# Mutating a minibinder against a transporter substrate-binding protein

The target is a transporter substrate-binding domain-containing protein from Pseudomonadota.

Target sequence: MKKASSVLGSLLLCLACHAQQTTYTLEYATGNPPFTMTENGKPVGVAITVVATLFEKAKLAYTLQEVPLARGMAEAKVKEMTCAFPVQRAQFIEADYQWISPIFVTDSGFFVHPQSKERFIALADARKRKIGALRGSGDAEYLKAFGYDVDEANTPEQSLEKLLNKRIDVWATDVLSARYFVQKAGGKDRTPVSALTFRRSLGSLACNTKMPSADVAKLQSTLDTMIADGTLDKLTSGTH

Starting binder sequence: MSFEFEDDEELKEFIKKLIGVLKEENDDAELVVKETPSSIGIYKKKNKKKPLAMLQRYKGIYLLEAESNEEFLSKLL

The predicted pose of the binder on its target:
Amino acid sequence: MKKASSVLGSLLLCLACHAQQTTYTLEYATGNPPFTMTENGKPVGVAITVVATLFEKAKLAYTLQEVPLARGMAEAKVKEMTCAFPVQRAQFIEADYQWISPIFVTDSGFFVHPQSKERFIALADARKRKIGALRGSGDAEYLKAFGYDVDEANTPEQSLEKLLNKRIDVWATDVLSARYFVQKAGGKDRTPVSALTFRRSLGSLACNTKMPSADVAKLQSTLDTMIADGTLDKLTSGTH
Amino acid sequence: MSFEFEDDEELKEFIKKLIGVLKEENDDAELVVKETPSSIGIYKKKNKKKPLAMLQRYKGIYLLEAESNEEFLSKLL
């Protein structure tokens, strides 16, 4: 009779709980002053300052990456740890993202060639006009949804050049963006003229729908505190 | 379009009116309201992903967006 000694060593399963530090990719719109731009290889602009402050106060790790607005919005739909900004929060895209809002408030306007006497009382007065807007912007999508003739450009400056060359009749853009490019204009004959202010909108972070809901809630709570204590107003005060 | 309300009751009465107009324009569909700290969305019960209307709020200011046309807004105001 042979004794089988099976020595089963007790395997102590040491489950080390590792806290994972998630690093978010924050994709900012290229060539979108005064909100987002790159200067000397560095992200700058009022929305960069707000979003960086927001993530730092929330103690969430992040990187900043410059992309065209429409691309950033598309990537935030498919990349779980990605947010795009600044995105105008809107009804037709509400379900596409988790929102942290607002990071700023702004107005959209129509601008006409400096030689034009045209002024509008309402949006519908521009129905038969060719309207330039930034591809992927809330203004472009808003106007297209209501059946306007929209010429989409990849940068605001491209739309401005089309306006000055009379390739479009109207430039639909954020008032602060228009002010920035007007200040760079090379004289009275190159300075677009405001013809209507038609819309107020909220600049936002548009984050992937699978972003952890606890982090979204933390960012929104942090932003709400920044609004209530005047921090947001201080960070955006130079944009009027 | 932006709005300011004097109190919560005025906001509630506005939401009630908004729901009434949206029901009329959507064949008396059953509607649901989804509220967050920053927004109030009104949805068809059968399509809770696409709002019929949304109110975004900031410092007591409400920004209304709706799928409907200018005639809808005239019924609301």
């Amino acid at each position: 009779m042979k004794k089988a000694s099976s020595v089963l060593g007790s395997l102590l399963l040491c489950l080390a709980c590792h806290a994972q530090q998630t690093t978010y990719t924050l994709e900012y719109a290229t060539g979108n002053p005064p909100f987002t731009m790159t200067e000397n290889g560095k992200p700058v602009g009022v929305a960069i300052t707000v979003v960086a402050t927001l993530f730092e106060k929330a103690k969430l790790a992040y990187t900043l990456q410059e992309v065209p607005l429409a691309r950033g919005m598309a990537e935030a739909k498919v990349k779980e740890m990605t947010c795009a900004f600044p995105v105008q929060r809107a009804q037709f895209i509400e379900a596409d993202y988790q929102w942290i809002s607002p990071i700023f408030v702004t107005d959209s306007g129509f601008f006409v060639h400096p030689q034009s006497k045209e002024r509008f009382i309402a949006l519908a007065d521009a129905r038969k006009r060719k309207i330039g807007a930034l591809r992927g912007s809330g203004d472009a999508e808003y106007l297209k949804a209501f059946g306007y003739d929209v010429d989409e450009a990849n940068t605001p400056e491209q739309s401005l050049e089309k306006l000055l060359n009379k390739r479009i009749d109207v430039w639909a853009t954020d008032v602060l963006s228009a002010r920035y490019f007007v200040q760079k204009a090379g004289g009275k004959d190159r300075t677009p003229v405001s013809a209507l202010t038609f819309r107020r909108s909220l600049g936002s972070l548009a984050c992937n729908t699978k972003m952890p809901s606890a982090d979204v809630a933390k960012l929104q709570s942090t932003l709400d505190t920044m609004i209530a204590d005047g921090t947001l107003d201080k960070l955006t005060s130079g944009t009027h | 379009m932006s709005f300011e309300f004097e109190d919560d009751e005025e906001l509630k009465e506005f939401i009630k009116k908004l729901i009434g107009v949206l029901k009329e324009e959507n064949d008396d569909a059953e509607l649901v309201v989804k509220e967050t700290p920053s927004s109030i969305g009104i949805y068809k019960k059968k399509n809770k992903k696409k709002p019929l209307a949304m109110l975004q709020r900031y410092k007591g200011i409400y920004l209304l967006e709706a799928e409907s046309n200018e005639e809808f807004l005239s019924k609301l105001l």

All structures and binding effects described here are predicted by computation, and none has been measured.

## Trial 1: M54L

The M54L variant is predicted to bind the target far more tightly than the starting design. In binder strand 4, M54 packs against target A90, Q91 and E94, and leucine keeps the contacts with Q91 and E94. Elsewhere, binder P37 meets target Q220 and binder S39 gains a hydrogen bond to E94, while binder E65 loses its salt bridge to target R199. The shorter, less flexible leucine may let the binder settle more snugly. This variant becomes the working design.

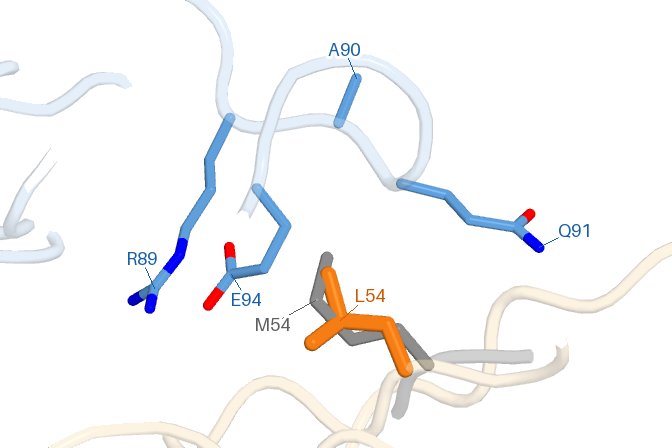
M54L beside target R89, A90, Q91 and E94, with the old side chain gray, the new one orange and the target's residues blue. Each close-up shows one of several predicted models, with close polar atoms joined by dashes; only those that persist from model to model count as bonds in the text.

## Trial 2: Y58R

In the predictions, Y58R severely compromises binding. Y58, also in strand 4, rests against target P102, V105 and I227, and with arginine there the binder finds no reliable placement. These nonpolar residues plausibly suit a broad aromatic ring better than a flexible, charged side chain. Tyrosine stays.

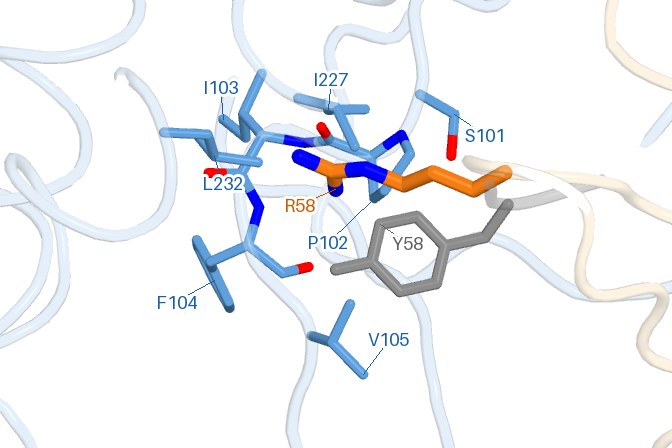
Y58R laid onto the working design's pose, near target P102, V105, I227 and L232.

## Trial 3: R57F

With R57F in place, the binder is expected to fall far short of the working design. R57 in strand 4 only grazes target P102, L202 and D224, yet the phenylalanine variant has no convincing binding mode. Such light contacts do not explain so large a loss. The mutation is discarded.

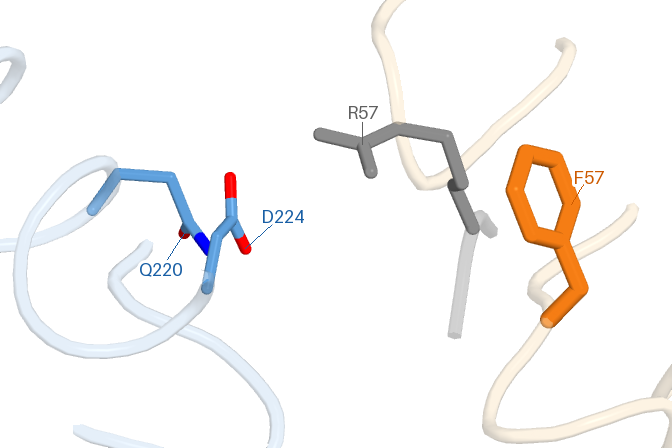
R57F with target Q220 and D224.

## Trial 4: E65F

E65F likely makes a much poorer binder than the working design. From strand 5, E65 lies against target A90 and Q91 and hydrogen bonds to the Q91 backbone. The variant cannot be placed with any certainty, perhaps because phenylalanine adds bulk beside this target loop and cannot make the side-chain hydrogen bond. Glutamate is retained.

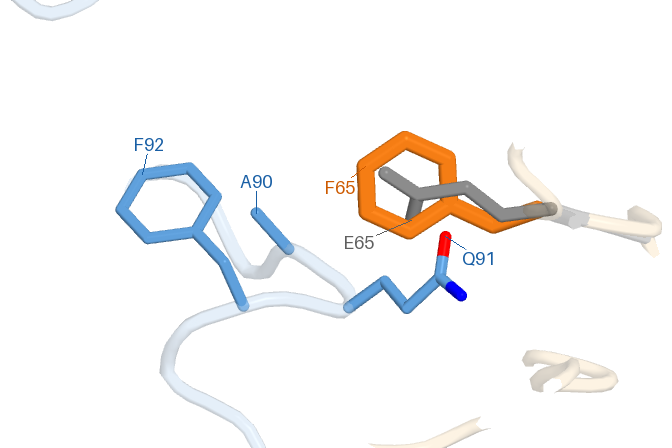
E65F laid onto the working design's pose, beside target A90, Q91 and F92.

## Trial 5: L54F

Carrying L54F, the binder is predicted to bind far worse than the working design. Leucine sits against target Q91 and E94, whereas phenylalanine leaves the complex without a well-defined arrangement. The ring is also hydrophobic, so its size or shape is the likelier problem. Leucine remains.

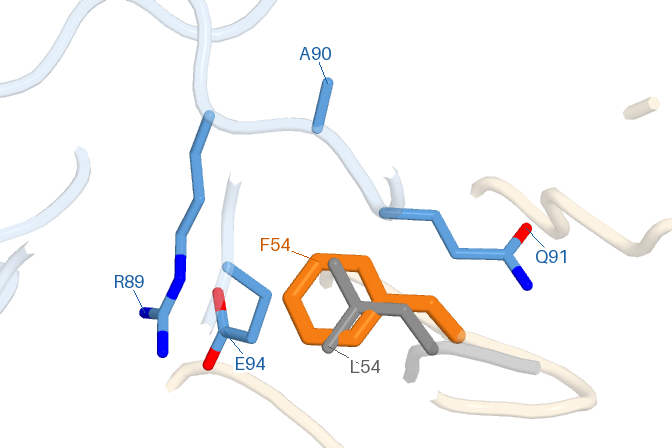
L54F with target R89, A90, Q91 and E94.

## Trial 6: S2E

The complex with the S2E variant is computed to be tighter than that with the working design. S2, in binder strand 1, has no lasting contact with the target. Glutamate is longer and negatively charged, and it forms a salt bridge with R200 on a target strand. This added pairing probably accounts for the gain, and S2E joins the working design.

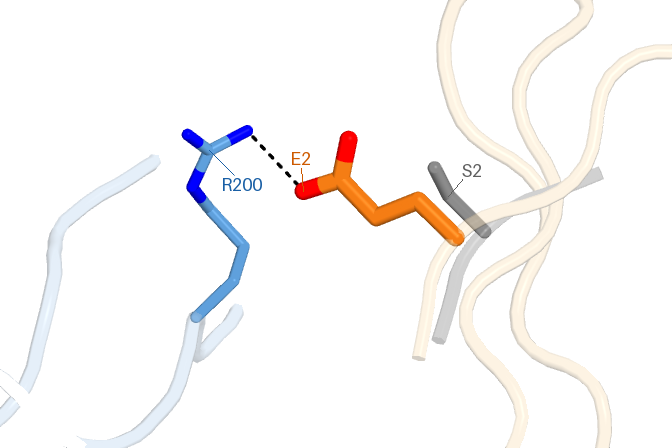
S2E with target R200.

## Trial 7: S38H

The modelling suggests that S38H greatly weakens binding. S38, in a binder loop, hydrogen bonds to target R89 and sits against Q220, while histidine only brushes R89, S101 and Q220. The binder shifts, losing the contact of its P37 with Q220 and the hydrogen bonds from its S39 to E94 and its E65 to the Q91 backbone. The ring seems too bulky for a spot that serine fits, so serine stays.

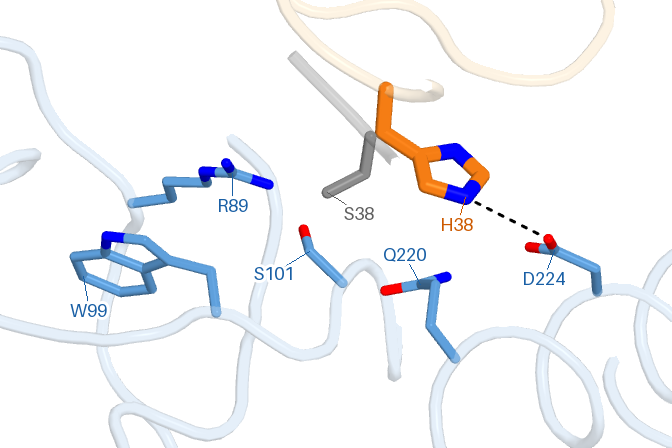
S38H among target R89, W99, S101, Q220 and D224.

## Trial 8: E2D, L54I and E65Q

With E2D, L54I and E65Q in place, the binder is predicted to underperform the working design by a wide margin. D2 preserves the salt bridge to target R200, and I54 still meets Q91 and E94. Q65 hydrogen bonds to the backbone of R89 and Q91 but loses glutamate's packing against A90 and Q91. Each mutation looks conservative, yet together they alter reach, branching and charge. The loss cannot be assigned to any one of them, and none is kept.

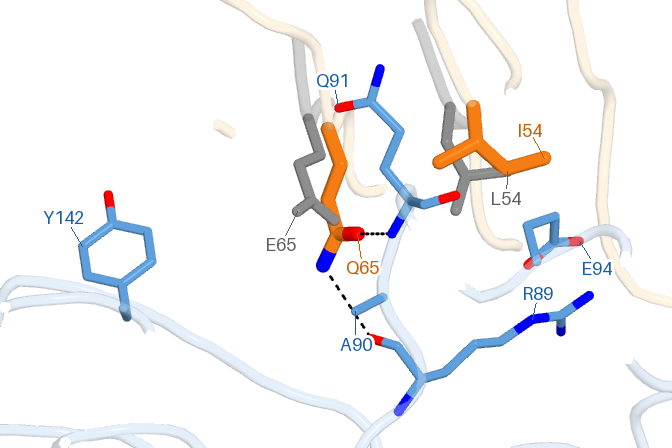
L54I and E65Q with target R89, A90, Q91, E94 and Y142.

## Trial 9: E2L

E2L likely gives a poorer binder than the working design. Leucine cannot form glutamate's salt bridge and makes only glancing contact with target R200. Binder L63 also loses its packing against R200 and L202. Since glutamate fares better than both serine and leucine, its charge seems to be what helps. E2 is retained.

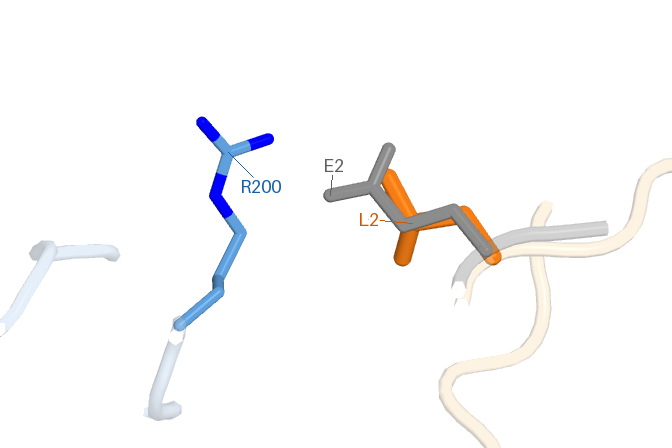
E2L with target R200.

## Trial 10: L54F

Carrying L54F, now alongside E2, the binder is expected to bind much worse than the working design. This time phenylalanine has a defined position, spreading over target R89 and A90 as well as leucine's partners Q91 and E94. Touching more of the target evidently does not ensure a better fit, and the ring may crowd the loop. Leucine stays.

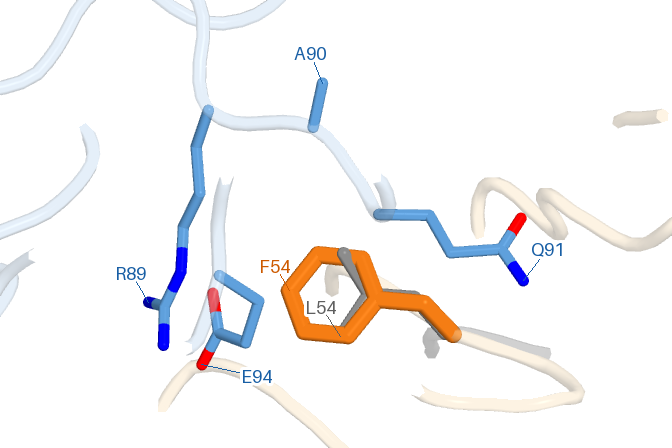
L54F, in the binder carrying E2, with target R89, A90, Q91 and E94.

## Trial 11: R57E

The R57E variant is predicted to form a far weaker complex than the working design. Arginine only skims target P102 and L202, but reversing its charge leaves no dependable pose. Since phenylalanine also fares badly, R57 may contribute through longer-range electrostatics or the binder's own structure, though the contacts do not settle this. Arginine is kept.

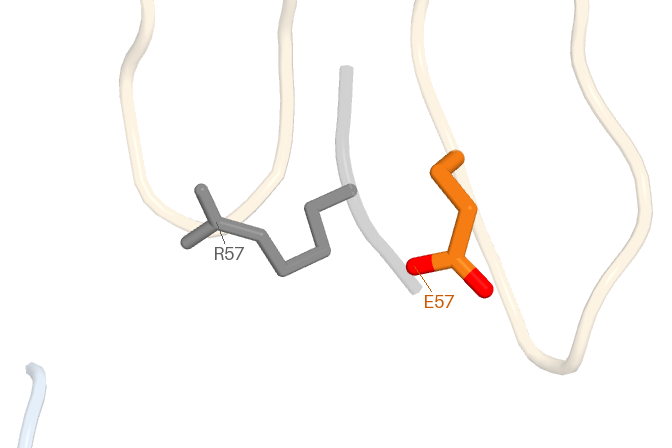
R57E, with no target residue close enough to be drawn.

## Trial 12: P37R and S39A

By the calculations, P37R and S39A together boost binding. In the binder loop, R37 keeps proline's contact with Q220 and adds a salt bridge to D224, both on a target helix. In strand 3, A39 gives up serine's hydrogen bonds to target R89 and E94 and hardly reaches either. The new salt bridge is a plausible source of the gain, but neither mutation is tested alone. Both enter the working design.

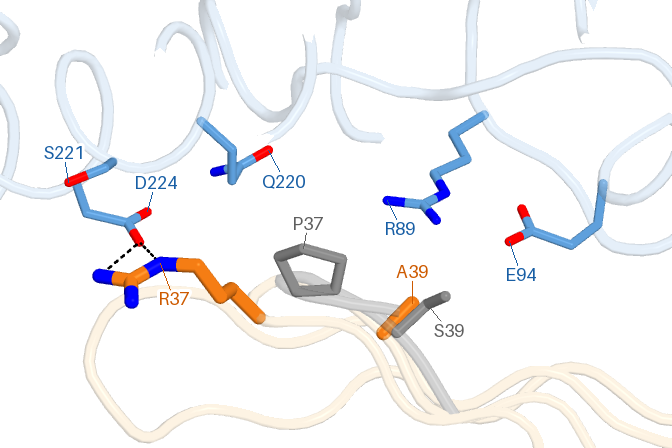
P37R and S39A with target R89, E94, Q220, S221 and D224.

## Trial 13: A39E and A66Q

With A39E and A66Q in place, the binder is predicted to lag far behind the working design. A39 lightly touches target R89 and E94, as A66 in strand 5 does Q91, and the variant has no credible placement. The larger side chains may lack room, or E39 may be repelled by E94, but their effects cannot be separated. Both alanines remain.

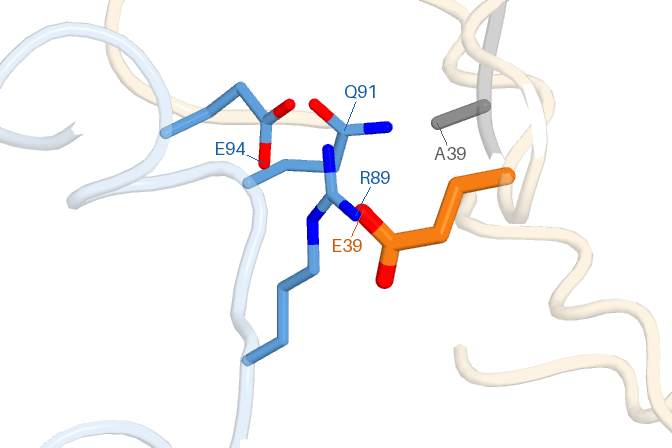
A39E with target R89, Q91 and E94.

## Trial 14: L52F, L54A and A66S

L52F, L54A and A66S together likely make a far poorer binder. In the working design, the backbone of L52 in strand 4 hydrogen bonds to target Q91, L54 packs against A90, Q91 and E94, and A66 grazes Q91. The variant's position on the target is unresolved. Alanine at 54 could leave a gap, although the other mutations may also contribute. None is carried forward.

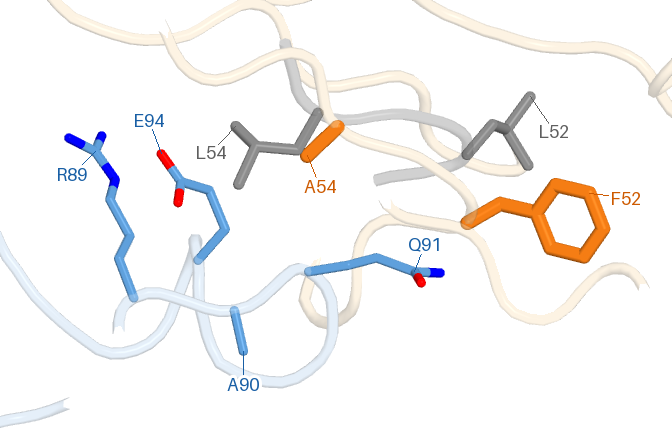
L52F and L54A with target R89, A90, Q91 and E94.

## Trial 15: K59R

Carrying K59R, the binder is expected to bind about as well as the working design. K59, in a binder loop, lies against target I227 and forms a salt bridge with D233. Arginine does both and adds a hydrogen bond to the I227 backbone, with no evident benefit. Either long, positive side chain seems to serve, and lysine stays.

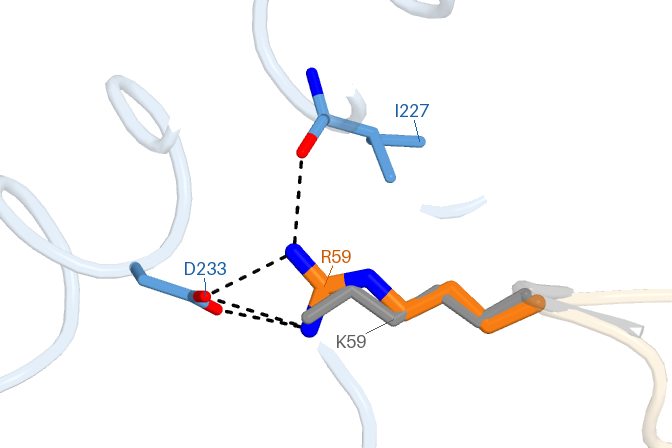
K59R with target I227 and D233.

## Trial 16: G41S, E67D and L77Q

The variant with G41S, E67D and L77Q is predicted to bind more tightly than the working design. In a binder loop, D67 hydrogen bonds to target Q91, which the longer glutamate only brushes. S41 in strand 3 comes into faint contact with target E94, where glycine has no stable contact, and the terminal residue 77 stays clear of the target either way. The hydrogen bond may explain the gain, but no variant isolates it. All three mutations join the working design.

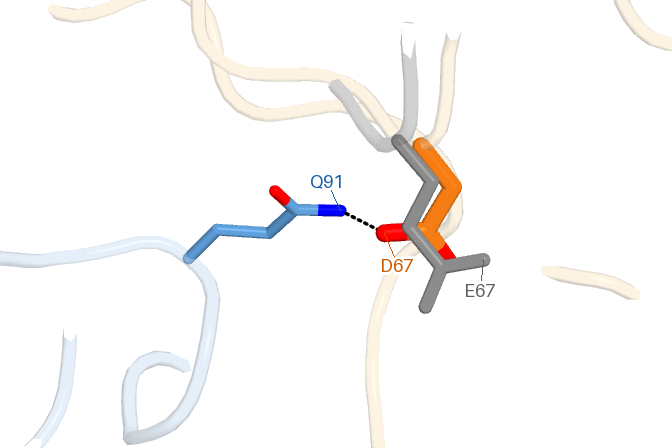
E67D with target Q91.

## Trial 17: K16E and K59R

In the predictions, K16E with K59R appears neutral. Position 16, in binder helix 1, makes no sustained target contact with either charge. R59 again keeps the packing against target I227 and the salt bridge to D233 while adding a hydrogen bond to the I227 backbone. The result agrees with K59R alone, and the working design is unchanged.

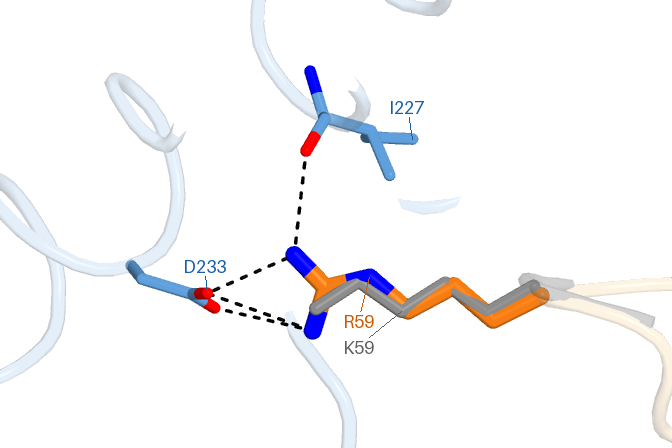
K59R, in the variant also carrying K16E, with target I227 and D233.

## The final design

The best design overall comes from trial 16 and carries S2E, P37R, S39A, G41S, M54L, E67D and L77Q. It is predicted to bind far better than the starting design, with a confidently modelled interface.

Final binder sequence: MEFEFEDDEELKEFIKKLIGVLKEENDDAELVVKETRSAISIYKKKNKKKPLALLQRYKGIYLLEADSNEEFLSKLQ

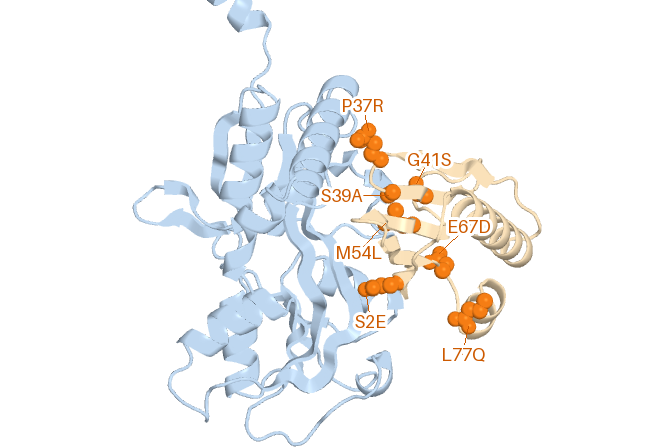
The whole final complex, with the target pale blue, the binder pale orange and side chains that differ from the start as orange spheres.

## What this target wants from a binder

The predictions favor a close fit around target R89, A90, Q91 and E94. Binder P51 and L52 hydrogen bond to Q91 through their backbones, while Q56 bonds to the R89 backbone. Leucine is preferred at binder position 54, over methionine or phenylalanine. Small, polar serine suits 38, and glutamate at 65 and aspartate at 67 supply further hydrogen bonds to the Q91 residue.

Nonpolar target surfaces are covered by binder Y58, whose ring meets P102, V105 and I227, and by L63 against L202 and R200. Around them the models favor complementary charges: glutamate at binder position 2 for R200, lysine or arginine at 59 for D233, and probably arginine at 37 for D224.

The predictions argue against rings at binder positions 38, 54 and 65, arginine in place of Y58, and enlarging A39 and A66 together. They also favor keeping R57 despite its slight contacts, and they caution against assuming that a set of conservative mutations is harmless.